The starting design is a 120-residue nanobody that sits mainly against the loops of its target, the FKBP-type PPIase domain of trigger factor from Nitrobacter winogradskyi.

Target sequence: GDRITISFKGTIDGELFEGGSSEDILVVLGSNALIPGFEEQLVGAGVGETRTVKASFPGNYADSELAGKDAEFETTVSLIEAPEEL

Starting design: QLQLVESGGGLVQAGGSLRLSCTASGRTYIMGWFRQGPGKEREFVARIDLFGGITYYADSVKGRFTISRDNAKNTLYLQMNSLKSEDTAVYYCAAISNALVDFEPDGLSWGKGTRVTVSS

Predicted structure:
């Protein structure tokens, strides 16, 4: 899938949390490396577009303070790159 | 993107101790250690949450190994005590930089590893 570069600011109940914000993170769409439901909400986004992504941390998520919680991520796409042929 | 550099590996006698370090090039969230022994699959050793209050250990090392981190230095540690020959492996630092990525092998950033050899 496409490679996209994103920045995001995440909140739980309106409050920022550690690990929930970052800039210029590379994501390979279809890799399934992100929490469930997140990358699907970026499908069709254009460069410069900001979306509010709503996602929940799985109940078995590695950080127990986040597990099972619902979060919102204000996510901006800064770059889209087509995959290289193998 | 995130670069992880391990150090502290070496040759040590059974019953001895060794401390591994891993320095990260950028912000990290959850960090941990994996190892791969001769002829074996890479296996989980320990992980530590961002604030250091929550740690998890593989049963084979519980009580002997202690994971810790110094966020001011962006450095992860593994104190290995009461070492056994079975602990001989290449030890890999692993990390994720944000909460969007689950702590699973496919999503982890990896170091190149540091070799630990435990001799009898």
């Amino acid at each position: 899938g496409d490679r996209i570069t994103i920045s995001f600011k995440g909140t739980i109940d309106g409050e920022l949390f550690e690990g929930g914000s970052s800039e210029d993170i590379l994501v390979v769409l279809g890799s399934n490396a992100l929490i469930p439901g997140f990358e699907e909400q970026l499908v069709g986004a254009g460069v410069g577009e900001t979306r509010t992504v709503k996602a929940s941390f799985p109940g078995n998520y590695a950080d127990s303070e986040l597990a099972g919680k619902d979060a919102e991520f204000e996510t901006t796409v800064s770059l889209i790159e087509a995959p290289e042929e193998l | 993107q995130l670069q992880l550099v391990e150090s502290g590996g070496g040759l040590v006698q059974a019953g001895g101790s060794l401390r591994l370090s891993c320095t990260a090039s950028g912000r990290t969230y959850i960090m941990g250690w994996f190892r791969q022994g001769p002829g074996k699959e890479r296996e989980f050793v320990a992980r530590i949450d961002l604030f250091g209050g929550i740690t998890y250990y593989a049963d084979s090392v519980k009580g002997r190994f202690t994971i810790s981190r110094d966020n001011a230095k962006n450095t992860l540690y593994l104190q290995m005590n009461s070492l056994k020959s079975e602990d001989t492996a290449v030890y890999y630092c692993a990390a994720i930089s944000n909460a969007l990525v689950d702590f699973e092998p496919d999503g982890l950033s990896w170091g190149k590893g540091t070799r630990v050899t435990v001799s009898s």

All structures here are computer models, and the binding effects are predicted from them rather than measured. Numbering runs sequentially along each chain, without an antibody scheme.

Binder L100 nestles among target F8, I35, F38 and F73, while the backbones of binder A99, L100 and D102 hydrogen-bond to those of target G19, I35 and A33, respectively. Binder Y29, I30, R47 and D49 face the target loop carrying A62 and D63, and binder R27, L50 and F51 gather around target E18. Every mutation below is in the binder, and each mutant is built on the best design so far.

Problem: What is the net effect on binding when the starting design takes on D102→Q?

Solution: A large predicted gain. The backbone bond to target A33 stays, but glutamine trades aspartate's packing on target Y61 for L34 and I35, and hydrogen-bonds to the backbone of N32 and L34. Its longer reach and ability to donate hydrogen bonds probably suit this loop. Binder R27 also gains a bond to target S21's backbone. Q102 is carried forward.

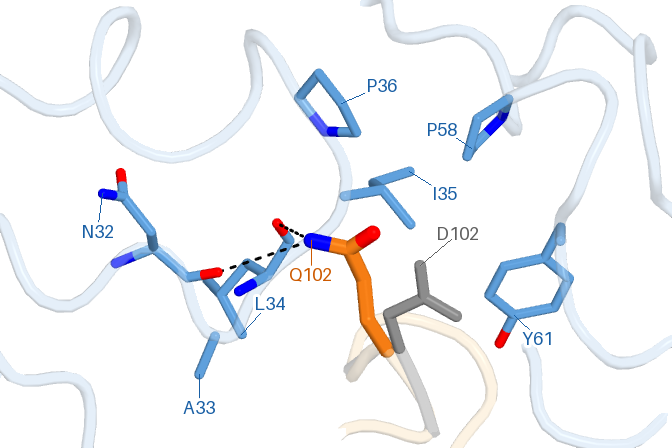
D102→Q near target N32, A33, L34, I35 and Y61, with the old side chain gray, the new one orange and target residues blue. In every panel, a dashed line is a polar contact in that particular model; the text follows the consensus of the predictions, so the two can differ.

Problem: How would binding shift if the binder took on Y29→Q?

Solution: It is predicted to weaken sharply. Tyrosine rests against target G19 and D63 and hydrogen-bonds to D63, whereas glutamine cannot be placed with confidence. A rigid ring with a polar tip seems to suit this spot, and Y29 stays.

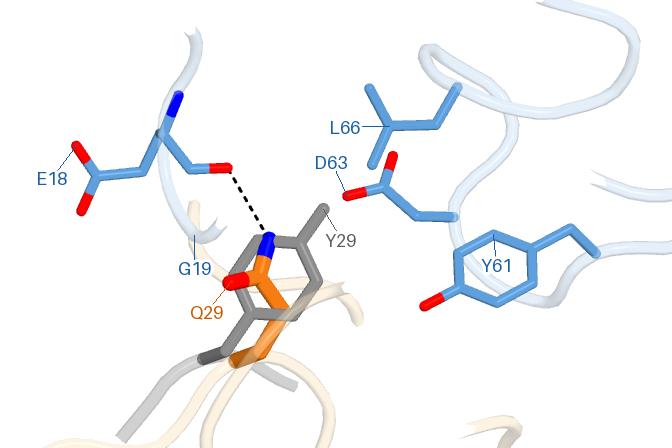
Y29→Q beside target E18, G19, Y61 and D63.

Problem: Is there any binding benefit from F51→R?

Solution: No predicted benefit, and no harm. Arginine lies against target E18 as phenylalanine does and adds a salt bridge to it, while binder R27 loses its bond to target S21. The new charge pair may only just repay the cost of displacing water. The mutant is set aside.

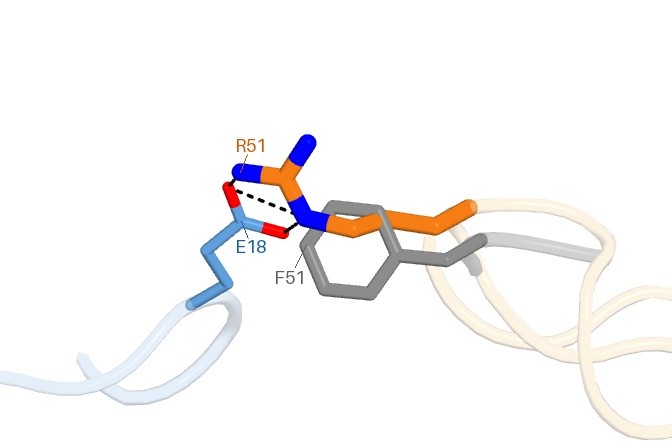
F51→R next to target E18.

Problem: Does D49→S favour binding or disfavour it?

Solution: It favours binding in the model. Aspartate puts a negative charge near target D63, and serine makes no lasting target contact, so relief of repulsion is the likely explanation. Binder R47 also gains a hydrogen bond to target A62's backbone, and binder I54 meets target E65, although the bond from binder R27 to target S21 and the packing of binder Y29 on target D63 are lost. This becomes the best design so far.

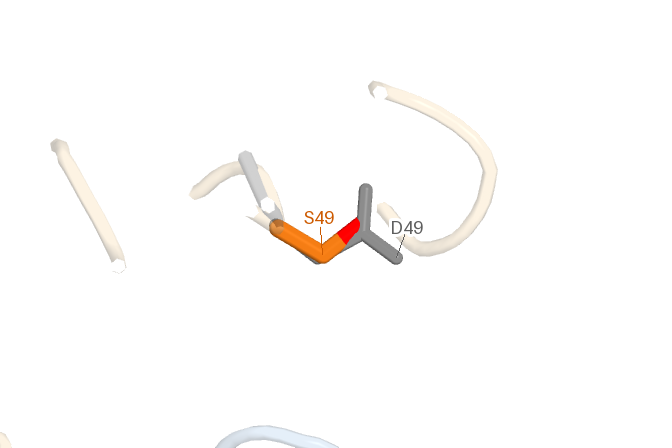
D49→S, with no target residue near enough to be drawn.

Problem: Is I30→N an upgrade over the best design so far?

Solution: No, it is a large predicted downgrade. Isoleucine presses against target A62 and D63, which asparagine only grazes. Binder I54 and F103 also lose their packing, and binder V101 loses its backbone bond to target Y61. Isoleucine may help seat the whole target loop, and it is retained.

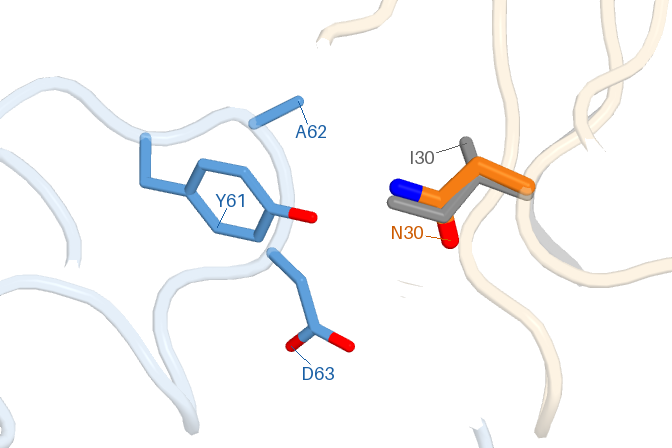
I30→N facing target Y61, A62 and D63.

Problem: Does L100→F reduce the binder's affinity for the target?

Solution: Yes, predicted affinity decreases. Phenylalanine keeps leucine's contacts with target F8, L34, I35, F38 and F73, and also reaches I6 and V27. The contacts alone do not explain the loss, though the bigger, stiffer ring may crowd the pocket. L100 stays.

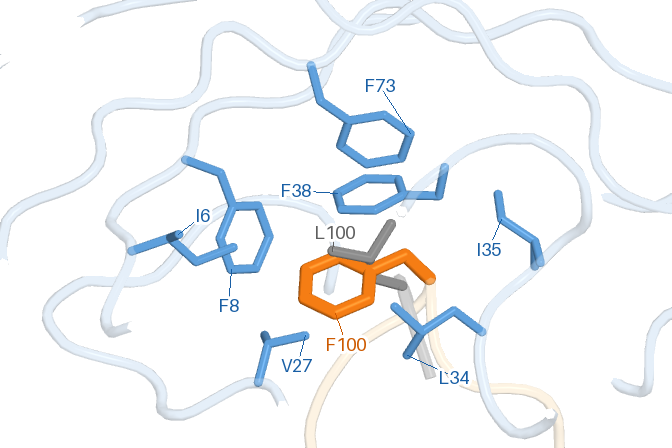
L100→F among target I6, F8, V27, I35, F38 and F73.

Problem: What is the net effect of combining I30→L, V101→G, Q102→N and F103→Y?

Solution: A large net loss in predicted binding. Binder L30 only skims target A62 and D63, binder G101 lacks the backbone bond to target Y61, and binder Y103 gives up the packing on target A62. Binder N102 still hydrogen-bonds to the target backbone but no longer rests on L34 and I35. No single mutation can take the blame, and none is kept.

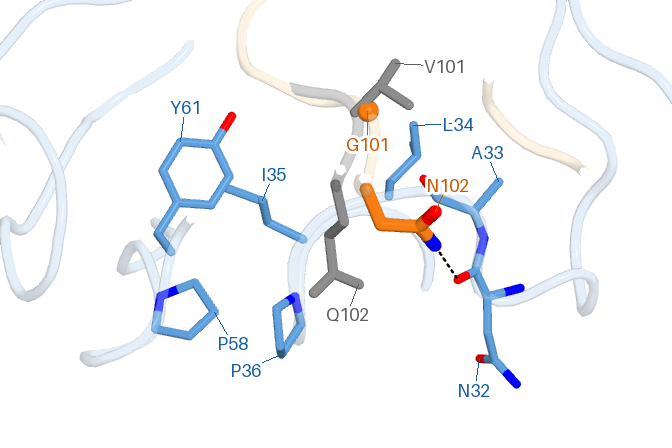
Q102→N and V101→G near target N32, A33, L34, I35 and Y61.

Problem: How would binding shift with G107→N?

Solution: It would probably not shift, according to the model. Asparagine settles against target A33, which glycine hardly reaches, while binder V101 loses its backbone bond to target Y61. These small changes may cancel, and the best design so far stands.

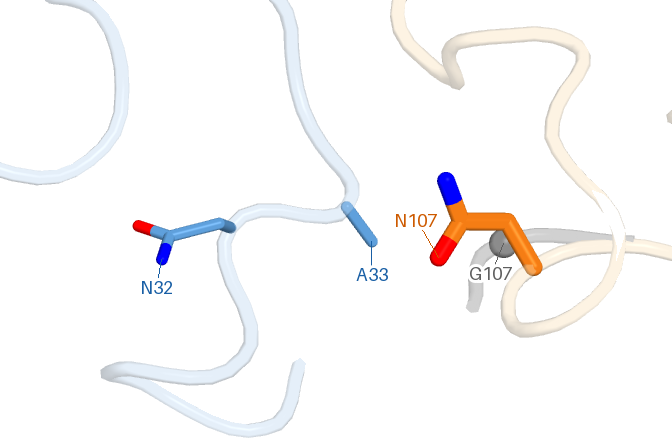
G107→N beside target N32 and A33.

Problem: Is there any binding benefit from S49→A, L50→G, F51→R and G107→N together?

Solution: Yes, a predicted benefit. Binder A49 packs against target D63, where serine has no stable contact, and binder N107 leans on target A33. Binder R51 keeps the packing on target E18 and adds a hydrogen bond through its own backbone, while position 50 remains marginal. Binder Y29 gains packing on target E18 and D63 as binder I30 loses it on D63.

F51→R and G107→N are each neutral alone, so the gain may come from the other mutations or from the combination. All four are carried forward.

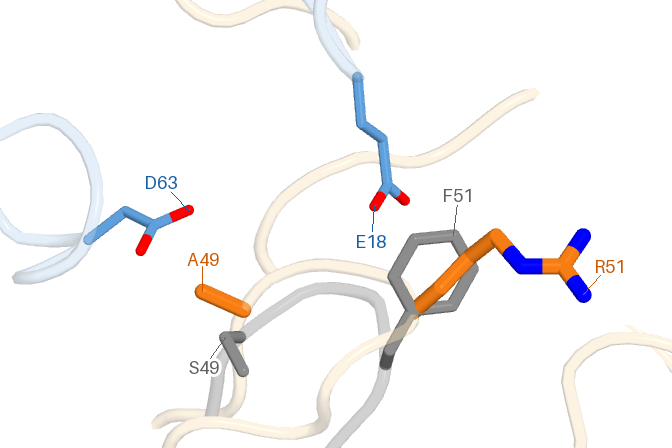
F51→R and S49→A with target E18 and D63.

Problem: Does R47→I favour binding or disfavour it?

Solution: It is predicted to disfavour it. Isoleucine still touches target A62, but its side chain cannot replace arginine's hydrogen bond to that residue's backbone. Binder I30 also loses its packing there. New hydrogen bonds from binder Y56 to target S64 apparently fail to compensate, so R47 stays.

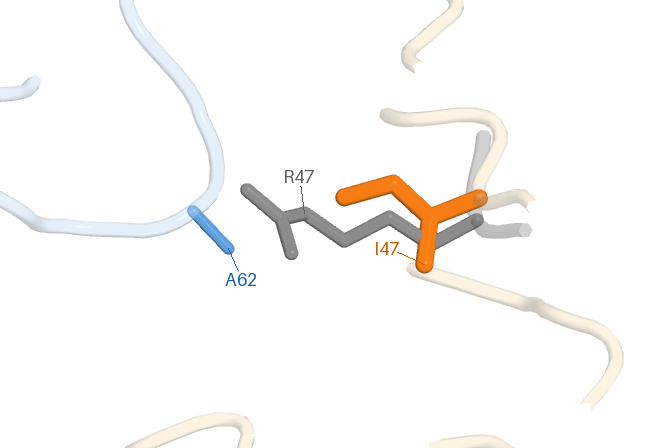
R47→I next to target A62.

Problem: Is the mutant with G50→K, A99→V, V101→I and N107→Y an upgrade for binding?

Solution: No, it is a predicted downgrade. Binder V99 touches more of the target, adding F8, G20 and Y61 to its packing, but loses alanine's backbone pairing with target G19. Binder K50 finds no steady partner, I101 remains peripheral, and Y107 adds contact with target N32. Binder R51 gains a salt bridge to target E65 but loses its backbone bond to target E18. Lost backbone bonds may outweigh the additions, though no mutation is tested alone. The set is dropped.

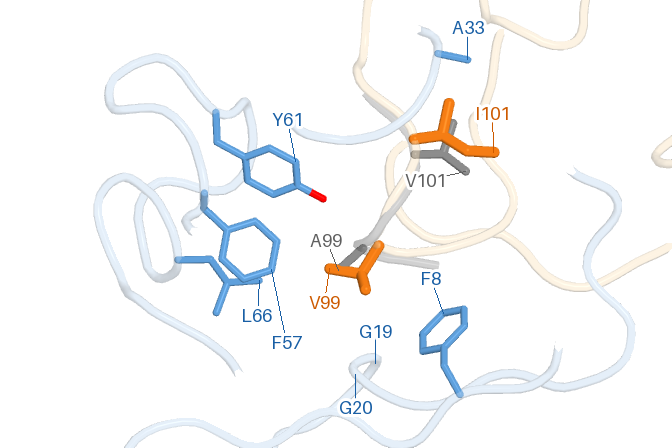
A99→V and V101→I near target F8, G19, G20, F57 and Y61.

Problem: Does R27→K reduce affinity for the target?

Solution: No, computed affinity seems steady. Arginine only brushes target G19 and S21 in this design, while lysine hydrogen-bonds to the S21 backbone. Such a bond from a flexible side chain may be worth little, and R27 remains.

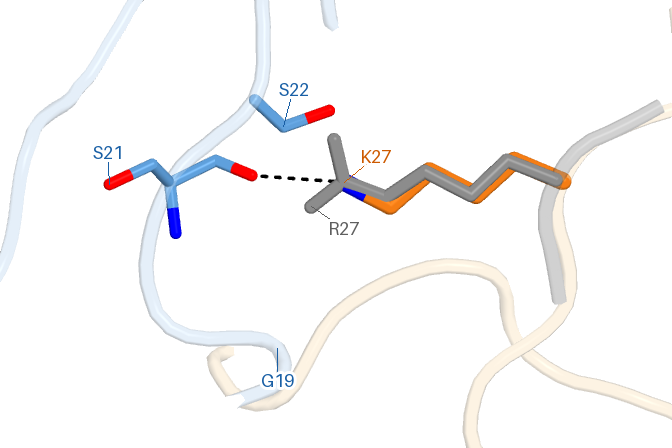
R27→K beside target G19, S21 and S22.

Problem: What is the net effect on binding of R51→S?

Solution: No net effect is predicted. Serine keeps the backbone hydrogen bond to target E18 and replaces arginine's packing with a side-chain hydrogen bond. A positive charge therefore seems unnecessary here. The best design so far is unchanged.

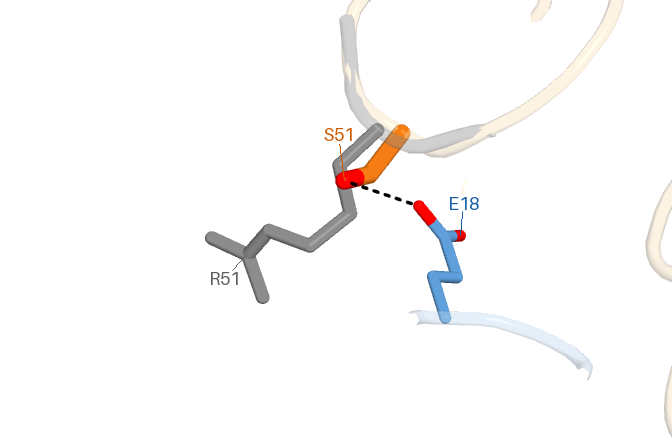
R51→S next to target E18.

Problem: How would binding shift if the binder took on N98→F, V101→G, Q102→N and F103→Y?

Solution: It is expected to weaken greatly. Binder F98 keeps contact with target F8 and adds I25, binder G101 gains a backbone bond to target Y61, and binder Y103 preserves the packing on target A62. The visible loss is at binder position 102, where asparagine lacks glutamine's hydrogen bond to target L34 and its packing on L34 and I35. That makes the shorter side chain a suspect, without isolating it. None of these mutations is kept.

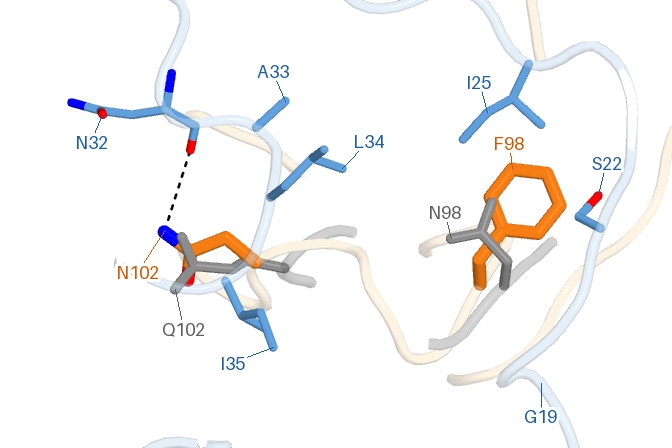
Q102→N and N98→F with target I25, N32, A33, L34 and I35.

Problem: Is there any binding benefit from R27→H?

Solution: Neither benefit nor harm is predicted. Arginine's glancing contact with target G19 and S21 gives way to a histidine with no consistent partner. There appears to be little to lose here, and R27 stays.

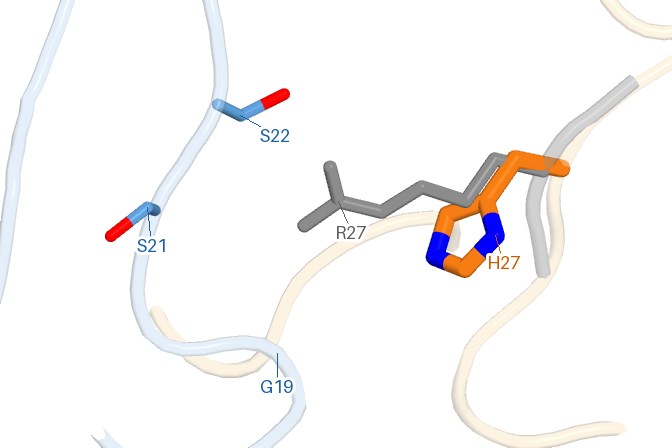
R27→H beside target G19, S21 and S22.

Problem: Does I54→S favour binding or disfavour it?

Solution: Neither, the prediction suggests. Isoleucine lies against target E65, while serine only skirts target D63 and S64. That packing seems to contribute little, and the mutant is not adopted.

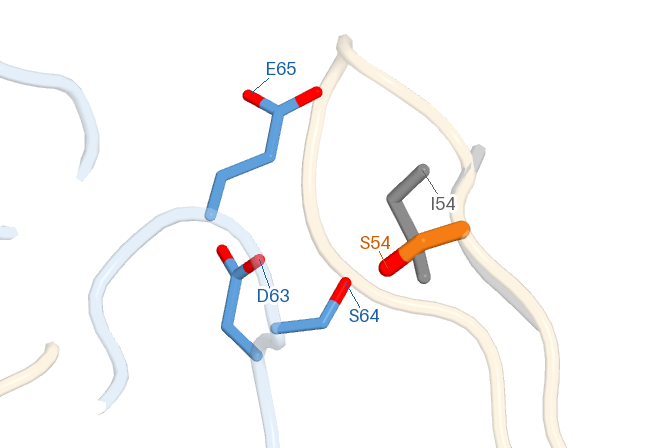
I54→S near target D63, S64 and E65.

Problem: Is Q102→G an upgrade over the best design so far?

Solution: No, it is a downgrade in modelled binding. Glycine makes only faint contact with target A33 and Y61. Glutamine's bonds to target N32 and L34 and its packing on L34 and I35 disappear, as does the backbone pairing with A33. The side chain may therefore help hold the binder's backbone in place. Q102 stays.

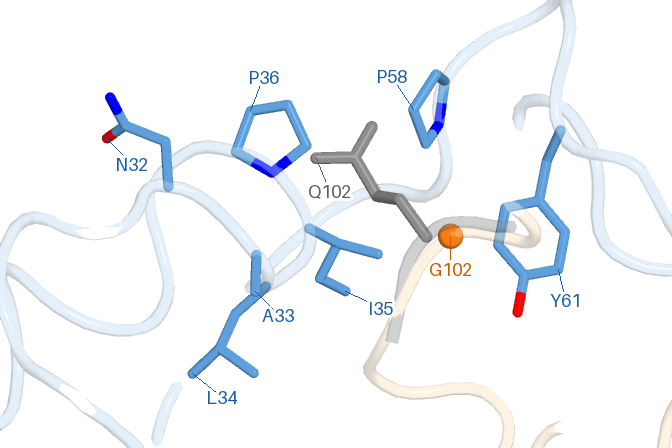
Q102→G near target N32, A33, L34, I35 and Y61.

The best design overall differs from the start by D49→A (by way of serine), L50→G, F51→R, D102→Q and G107→N. It is predicted to bind far better than the starting design, and its interface is modelled with confidence.

Final design: QLQLVESGGGLVQAGGSLRLSCTASGRTYIMGWFRQGPGKEREFVARIAGRGGITYYADSVKGRFTISRDNAKNTLYLQMNSLKSEDTAVYYCAAISNALVQFEPDNLSWGKGTRVTVSS

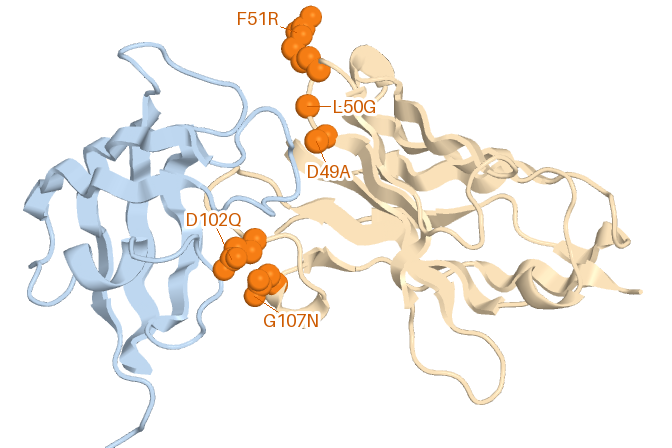
The final complex, with the target pale blue, the binder pale orange and the side chains that differ from the start as orange spheres.

The predictions favour a binder whose long loop both fills the target's hydrophobic pocket and pairs with the backbone around it. Leucine suits binder position 100 better than the bulkier phenylalanine. At 102, glutamine offers a neutral amide long enough to bond to target N32 and L34 while resting on L34 and I35. Aspartate and glycine fare worse, as do the combinations containing asparagine. A small alanine at binder position 99 preserves the pairing with target G19, though the evidence against valine comes only from a combined mutant.

Against target A62 and D63, the predictions favour binder Y29 for its ring and hydroxyl, I30 for its branched nonpolar shape, R47 for its hydrogen bond to the backbone, and a small uncharged residue at 49. Binder positions 27, 51, 54 and 107 tolerate the single mutations tried. The things to avoid are a negative charge beside target D63, polar amides in place of binder Y29 or I30, and extra bulk in the pocket, even when it touches more of the target.